Designing a minibinder against a carboxymuconolactone decarboxylase-like protein

The surface this binder covered was mostly helical, a patch of aromatic and aliphatic side chains mixed with polar and charged ones, with loops from both ends of the chain alongside. It belongs to a carboxymuconolactone decarboxylase-like domain-containing protein from Actinomycetes. All structures and binding outcomes here were computed, and none was measured at the bench.

Target sequence: MTIRLSVADLTPTTLEAMQGLSTASKKNSLDPRLQELVKVRASQVNGCAYCVDLHTGEARAAGEQQQRLDLLPVWREAPGFSDRERAALALAEAVTKLPDGVPEDVWTEAAERFEEQELTELLWVIATINTWNRMVATTRAWQVSR

Starting minibinder, 76 residues: REEKERFLKNAVGFASMSDSDDFIDRLLRMVDDFMREFDDDSLDDVRDILREARRKKGDRSELLKKAFKKVLEAFR

Backbone model:
């Protein structure tokens, strides 16, 4: 599969700035396993195969169970996700899709389960993975290898 | 050759998505495969920087940024 645009060649300064944002967003107080669940879910919604492969591997390395990852696309029906995880996943989907903003019930549940500092950090995690997803998937910057 | 150079530049440039041991190991394999396939040692410095990042505990971001600049230099 051919790369559509060589992001590293065409906009290296912007990519470097994005690396800086990504590094800053990792300096947070959130549970690493929660962050990887959110990253996997956003990547699934955005259709970034490379990002799904990468972050499911990261989730497993952080102690995540494979069955939970398999059920993540249907987390609303699946048992075994905590209320805090469900609030984060709902927020991640709403922020990723954003057809009419973030619904009030989604916001209220997130605001109840996360303190202001944590919620702000979570929003940066979601926004950052979305930027990566969109650049990688749209430009075909990387392919999943076997 | 040019397409694989583009892939490698992107891979190292997108490294901030993850700085895990597994991700750096993937980058090292790509660098090694490129050098072997094309009998090309222009990425020796990139490989050394990635190996240093692999050994580092904590924040690897400056080393990965350095690796990105080196891969851009190696390929022009």
């Amino acid at each position: 599969m051919t790369i559509r645009l060589s992001v590293a060649d065409l906009t290296p300064t912007t990519l470097e700035a994005m690396q800086g944002l990504s590094t800053a967003s990792k300096k947070n107080s959130l549970d690493p396993r929660l962050q990887e669940l959110v990253k996997v879910r956003a990547s699934q919604v955005n259709g970034c195969a490379y990002c799904v492969d990468l972050h499911t591997g990261e989730a497993r390395a952080a102690g995540e169970q494979q069955q939970r990852l398999d059920l993540l696309p249907v987390w609303r029906e699946a048992p075994g996700f905590s209320d805090r995880e469900r609030a984060a996943l709902a927020l991640a989907e709403a922020v990723t899709k954003l057809p009419d903003g973030v619904p009030e019930d989604v916001w209220t549940e997130a605001a109840e389960r996360f303190e202001e500092q944590e919620l702000t950090e979570l929003l940066w995690v979601i926004a950052t993975i979305n930027t990566w997803n969109r650049m990688v998937a749209t430009t075909r910057a990387w392919q999943v290898s076997r | 050759r040019e397409e694989k150079e583009r892939f490698l530049k992107n891979a190292v440039g997108f490294a901030s998505m993850s700085d895990s041991d597994d991700f750096i190991d993937r980058l090292l394999r790509m660098v090694d495969d490129f050098m072997r396939e094309f009998d090309d040692d222009s990425l020796d410095d990139v490989r050394d920087i990635l190996r240093e990042a692999r050994r580092k505990k904590g924040d690897r971001s400056e080393l990965l940024k350095k690796a990105f600049k080196k891969v851009l230099e190696a390929f022009r």

In the starting model, the binder's first helix made most of the contacts, setting Phe14 and Met17 against target Trp132 and its neighbours. The following loop and helices 2 and 4 supplied the rest. Each variant was made from the best design so far, the current lead.

1. When F14Y and S16G were introduced into the starting design, predicted binding improved. In helix 1, Tyr14 kept the old ring's packing on target Leu15, Trp132, Val136 and Ala141 but left Val7. Gly16 retained a backbone hydrogen bond to target Ser22 while giving up Gln19 and Lys26. Elsewhere, binder Asn10 gained a hydrogen bond to target Ser6. Neither edit could be credited alone, and both were carried forward.

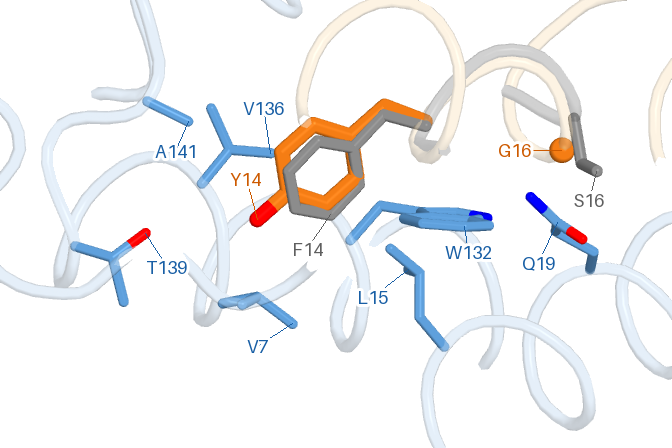
F14Y and S16G near target Leu15, Gln19 and Trp132, with old side chains gray, new ones orange and target residues blue. Each close-up shows one of several predicted models, with close polar atoms joined by dashes; the description keeps to bonds found in a majority of the models.

2. Swapped into the current lead, K9H and S61N severely impaired predicted binding. Binder Lys9 had formed a salt bridge with target Asp9, and Ser61 in helix 4 had rested on target Thr23. The variant could not be placed with confidence, so the cause remained unclear.

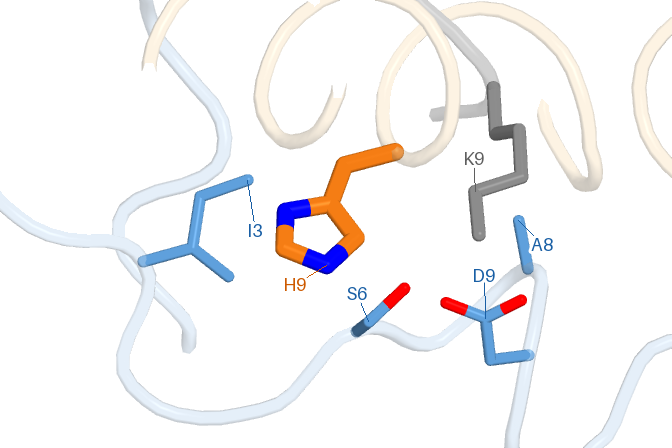
K9H laid onto the earlier design's pose, beside target Ser6, Ala8 and Asp9.

3. Carrying Y14R and D19R, the binder was predicted to bind far less readily. Its Tyr14 had sat among hydrophobic side chains, and its loop residue Asp19 had paired with target Lys26. No reliable pose emerged, but burying one positive charge and putting another beside a lysine were both plausible costs.

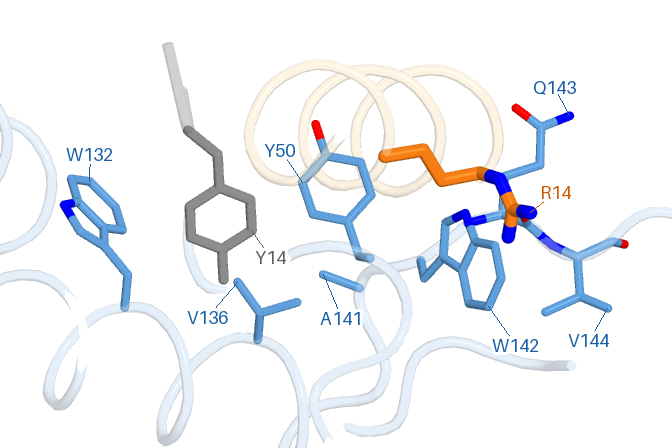
Y14R overlaid on the earlier pose, with target Tyr50, Trp132, Val136 and Trp142.

4. For the modelled complex, M17R, R26E and L72A together reduced affinity. Binder Met17 had packed against target Tyr50, Leu54 and Trp132, Arg26 had paired with target Asp53, and Leu72 had touched target Ala8. The new arrangement was uncertain, though lost packing or an acid facing Asp53 could have hurt.

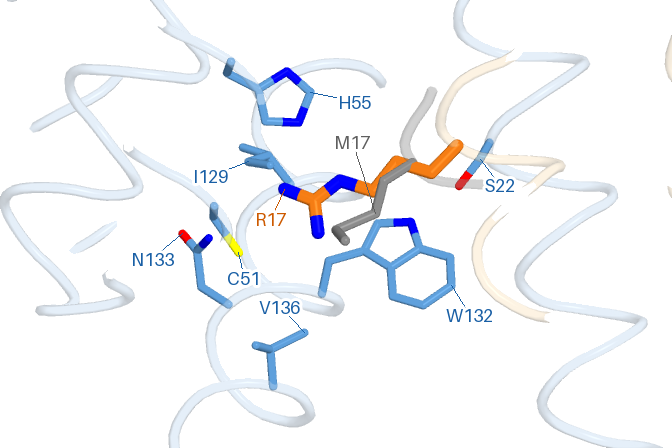
M17R among target Ser22, Cys51, His55 and Trp132.

5. As a result of F68L, predicted affinity fell. Phe68 in helix 4 had covered target Ala8, Pro12 and Leu15, whereas leucine only grazed Ala8, Leu15 and Gln19. As a lone edit, this suggested that being hydrophobic was not enough here and that the ring's reach and broad face mattered.

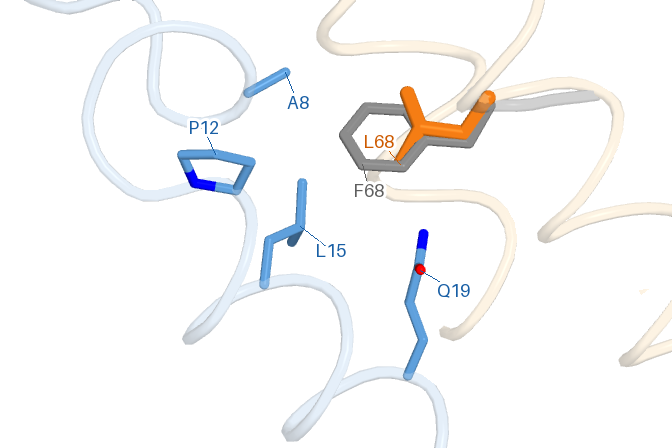
F68L opposite target Ala8, Pro12, Leu15 and Gln19.

6. Under F7S and K9I, computed affinity went down. Binder Phe7 had lain against target Ile3, Ala141 and Trp142, while the small, polar serine scarcely reached Ile3 and Gln143. Ile9 still touched target Asp9 but could not form the salt bridge. Either loss might have contributed.

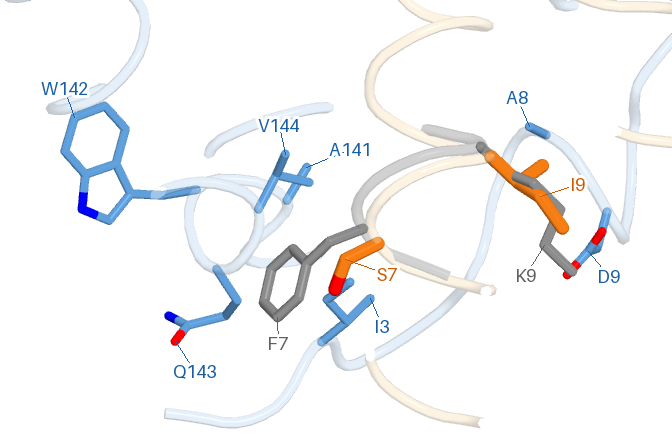
F7S and K9I with target Ile3, Asp9, Ala141 and Trp142.

7. When F23D and F68L were introduced into the current lead, predicted binding weakened. Asp23 in helix 2 kept the contact with target Leu54 and added a hydrogen bond to Tyr50, but binder Leu68 again made only glancing contact. Since F68L had already hurt alone, the aspartate's effect stayed unresolved.

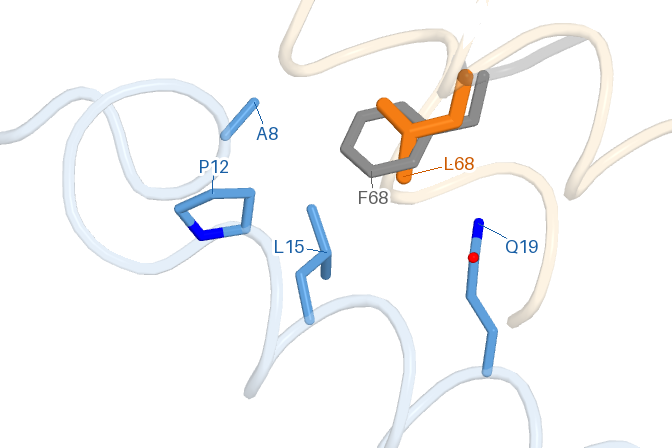
F68L beside target Ala8, Pro12, Leu15 and Gln19.

8. Swapped in together, F7Y, V12H and G16L impaired modelled binding. Binder Tyr7 left target Ala141 and gained hydrogen bonds to Gln143 and the Met1 backbone. His12, like the valine before it, only brushed target Gln19. Leu16 traded the backbone bond to target Ser22 for packing on Gln19. These contacts did not clearly explain the decline.

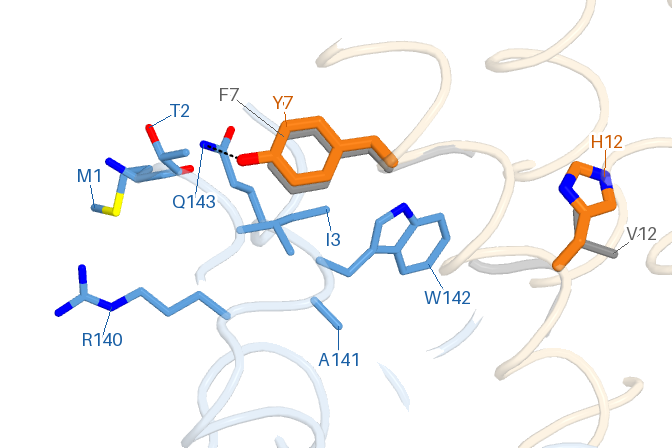
F7Y and V12H with target Met1, Ile3, Trp142 and Gln143.

9. Given G16V alone, the binder was expected to bind far more readily. Glycine had offered just a backbone hydrogen bond to target Ser22, whereas valine packed against Gln19 and Trp132 and bonded to Lys26 through its backbone. Binder Asp19 and Ser20 also gained backbone bonds to target Glu58. The compact, branched side chain may have seated the end of helix 1 and the adjoining loop better. This became the current lead.

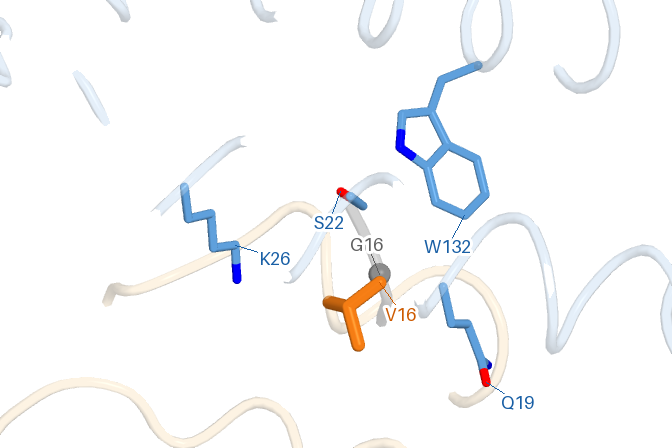
G16V near target Gln19, Ser22, Lys26 and Trp132.

10. For the modelled complex, the M17Q, S18G and D39G variant enhanced affinity. Binder Gln17 gave up methionine's packing on target Tyr50 and Leu54, stayed on Trp132 and hydrogen-bonded to Ser22, so an amide seemed to suit this partly polar spot. Gly18 lost the serine's bond to target Glu58, and loop position 39 had no lasting contact before or after. All three edits were kept, their separate shares unknown.

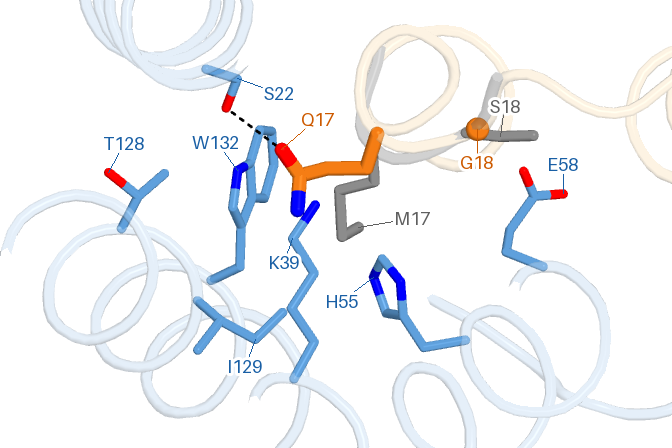
M17Q and S18G with target Ser22, His55, Glu58 and Trp132.

11. As a result of Q17N, S20P and F23V, much predicted affinity was lost. Binder Gln17 had bonded to target Ser22, Ser20 to target Glu58, and Phe23 had leaned on target Leu54. There was no trustworthy pose to inspect. The shorter side chains may have fallen out of reach, and proline lacks both the hydroxyl and the backbone NH that serine can offer a carboxylate.

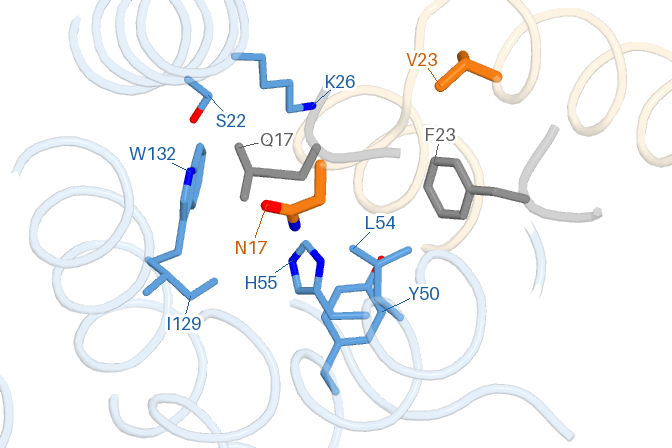
Q17N and F23V with target Ser22, Tyr50, Leu54 and Trp132.

12. Under F7L and F23H, predicted affinity went up. Binder Leu7 held target Ile3 and Gln143 but released Ala141 and Trp142, and His23 packed on target Leu54 as phenylalanine had. The benefit may have been indirect, since binder Tyr14 gained packing on target His55 and Gln17 a hydrogen bond to target Trp132. Both edits joined the current lead.

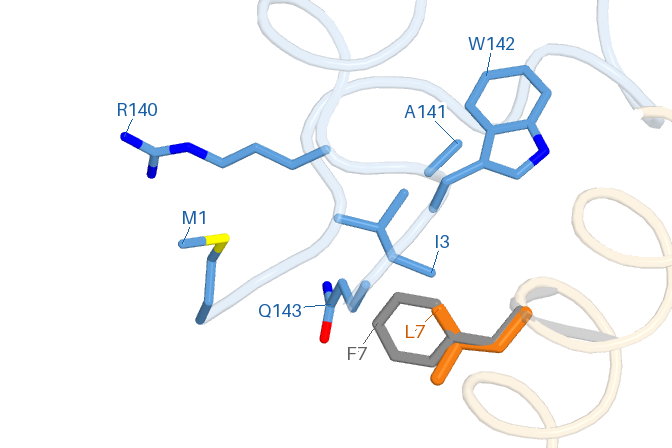
F7L beside target Ile3, Ala141, Trp142 and Gln143.

13. When G13Q was introduced, predicted binding weakened sharply. Binder Gln13 kept glycine's backbone bond to target Gln19 and added packing on Leu15 and Gln19. However, neighbouring Tyr14 lost target His55 and Val136, and Ser61 lost target Thr23. A side chain here probably wedged helix 1 out of its close fit.

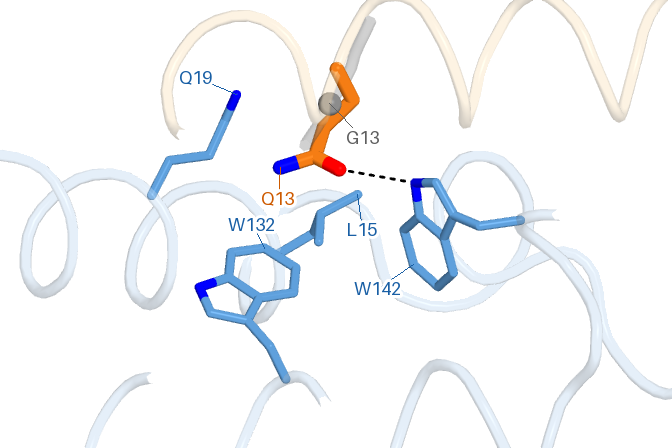
G13Q among target Leu15, Gln19, Trp132 and Trp142.

14. Swapped into the current lead, K9M did not appreciably alter predicted binding. Methionine still packed on target Asp9 without the salt bridge, suggesting that the charge pair added little in this design. The edit was not kept.

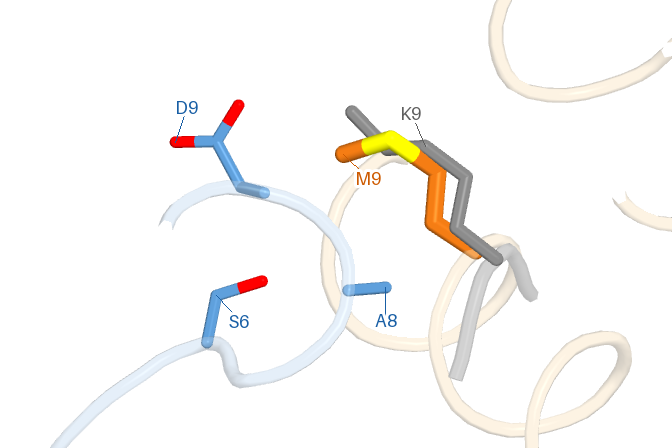
K9M next to target Ser6, Ala8 and Asp9.

15. With N10Q and Q17W, the binder was predicted to bind far less readily. Its Gln10 kept bonds to the backbone of target Val7 and Ala8 but lost those to Ser6 and Trp142. Trp17 packed widely, including on target Cys51, Leu54, Ile129 and Trp132, yet forfeited the hydrogen bonds to Ser22 and Trp132. The extra bulk apparently could not replace those polar contacts.

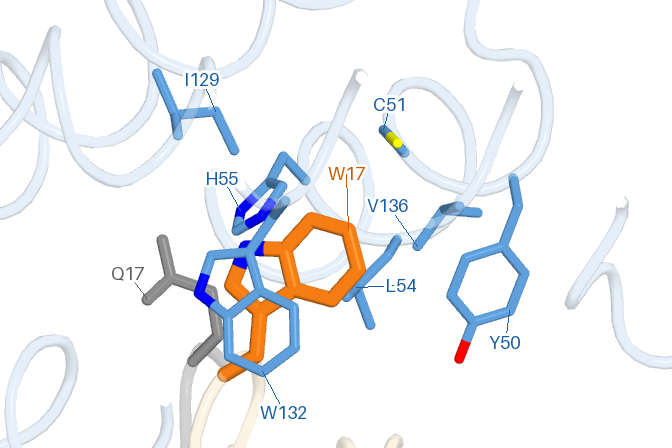
Q17W among target Cys51, Leu54, His55, Ile129 and Trp132.

16. For the modelled complex, G13L, Y14R and F68L greatly reduced affinity. No dependable pose was found. Binder Gly13 had lain against target Gln19, Tyr14 had nestled among target Tyr50, His55, Trp132 and Trp142, and Phe68 had covered target Ala8 and Leu15. Crowding, a buried charge and the loss of two rings were all possible causes.

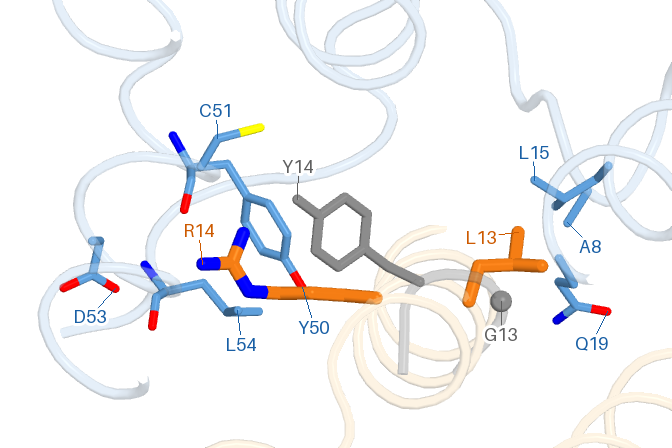
Y14R and G13L laid onto the earlier pose, with target Leu15, Gln19, Tyr50 and Leu54.

17. As a result of R6Q, L7P and K69S, computed affinity dropped. Binder Gln6 kept target Ser6 but lost Ile3, and Pro7 held neither of leucine's contacts with target Ile3 and Gln143. Position 69 only skimmed target Glu16 either way. Proline may also have distorted helix 1, where Asn10 and Tyr14 both lost some packing.

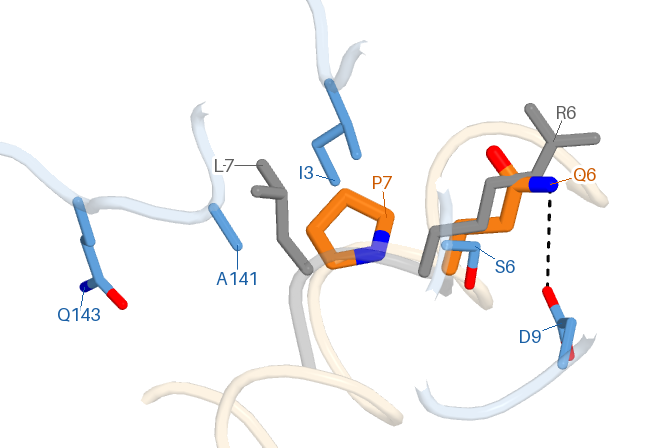
R6Q and L7P near target Ile3, Ser6 and Gln143.

The best design overall was variant 12, with far better predicted binding than the start and a confidently modelled interface. It carried F7L, F14Y, S16V, M17Q, S18G, F23H and D39G.

Final sequence: REEKERLLKNAVGYAVQGDSDDHIDRLLRMVDDFMREFGDDSLDDVRDILREARRKKGDRSELLKKAFKKVLEAFR

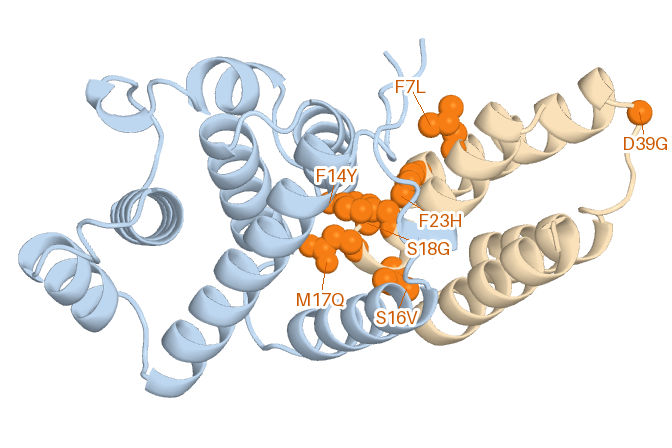
The whole final complex, with the target pale blue, the binder pale orange and side chains that differ from the start as orange spheres.

The predictions favored a closely seated first helix, with an aromatic Tyr14 among target Tyr50, His55, Trp132, Val136 and Trp142. Around it they favored glycine at binder position 13 and valine at 16, facing target Gln19, with phenylalanine at 68 over target Ala8 and Leu15. Those three preferences had the cleanest support, since each came from a single edit.

On less direct evidence, they favored hydrogen-bonding amides at binder Asn10 and Gln17, a hydrophobic residue at 7 against target Ile3, and a ring at 23 on target Leu54. Binder Ser20 bonded to target Glu58, while Asp19 and Arg26 met opposite charges at target Lys26 and Asp53. The charge at binder position 9 appeared dispensable. The predictions argued against bulk at 13 or leucine at 68 and, from combined edits only, against arginine at 14, arginine or tryptophan at 17, and proline at 7 or 20.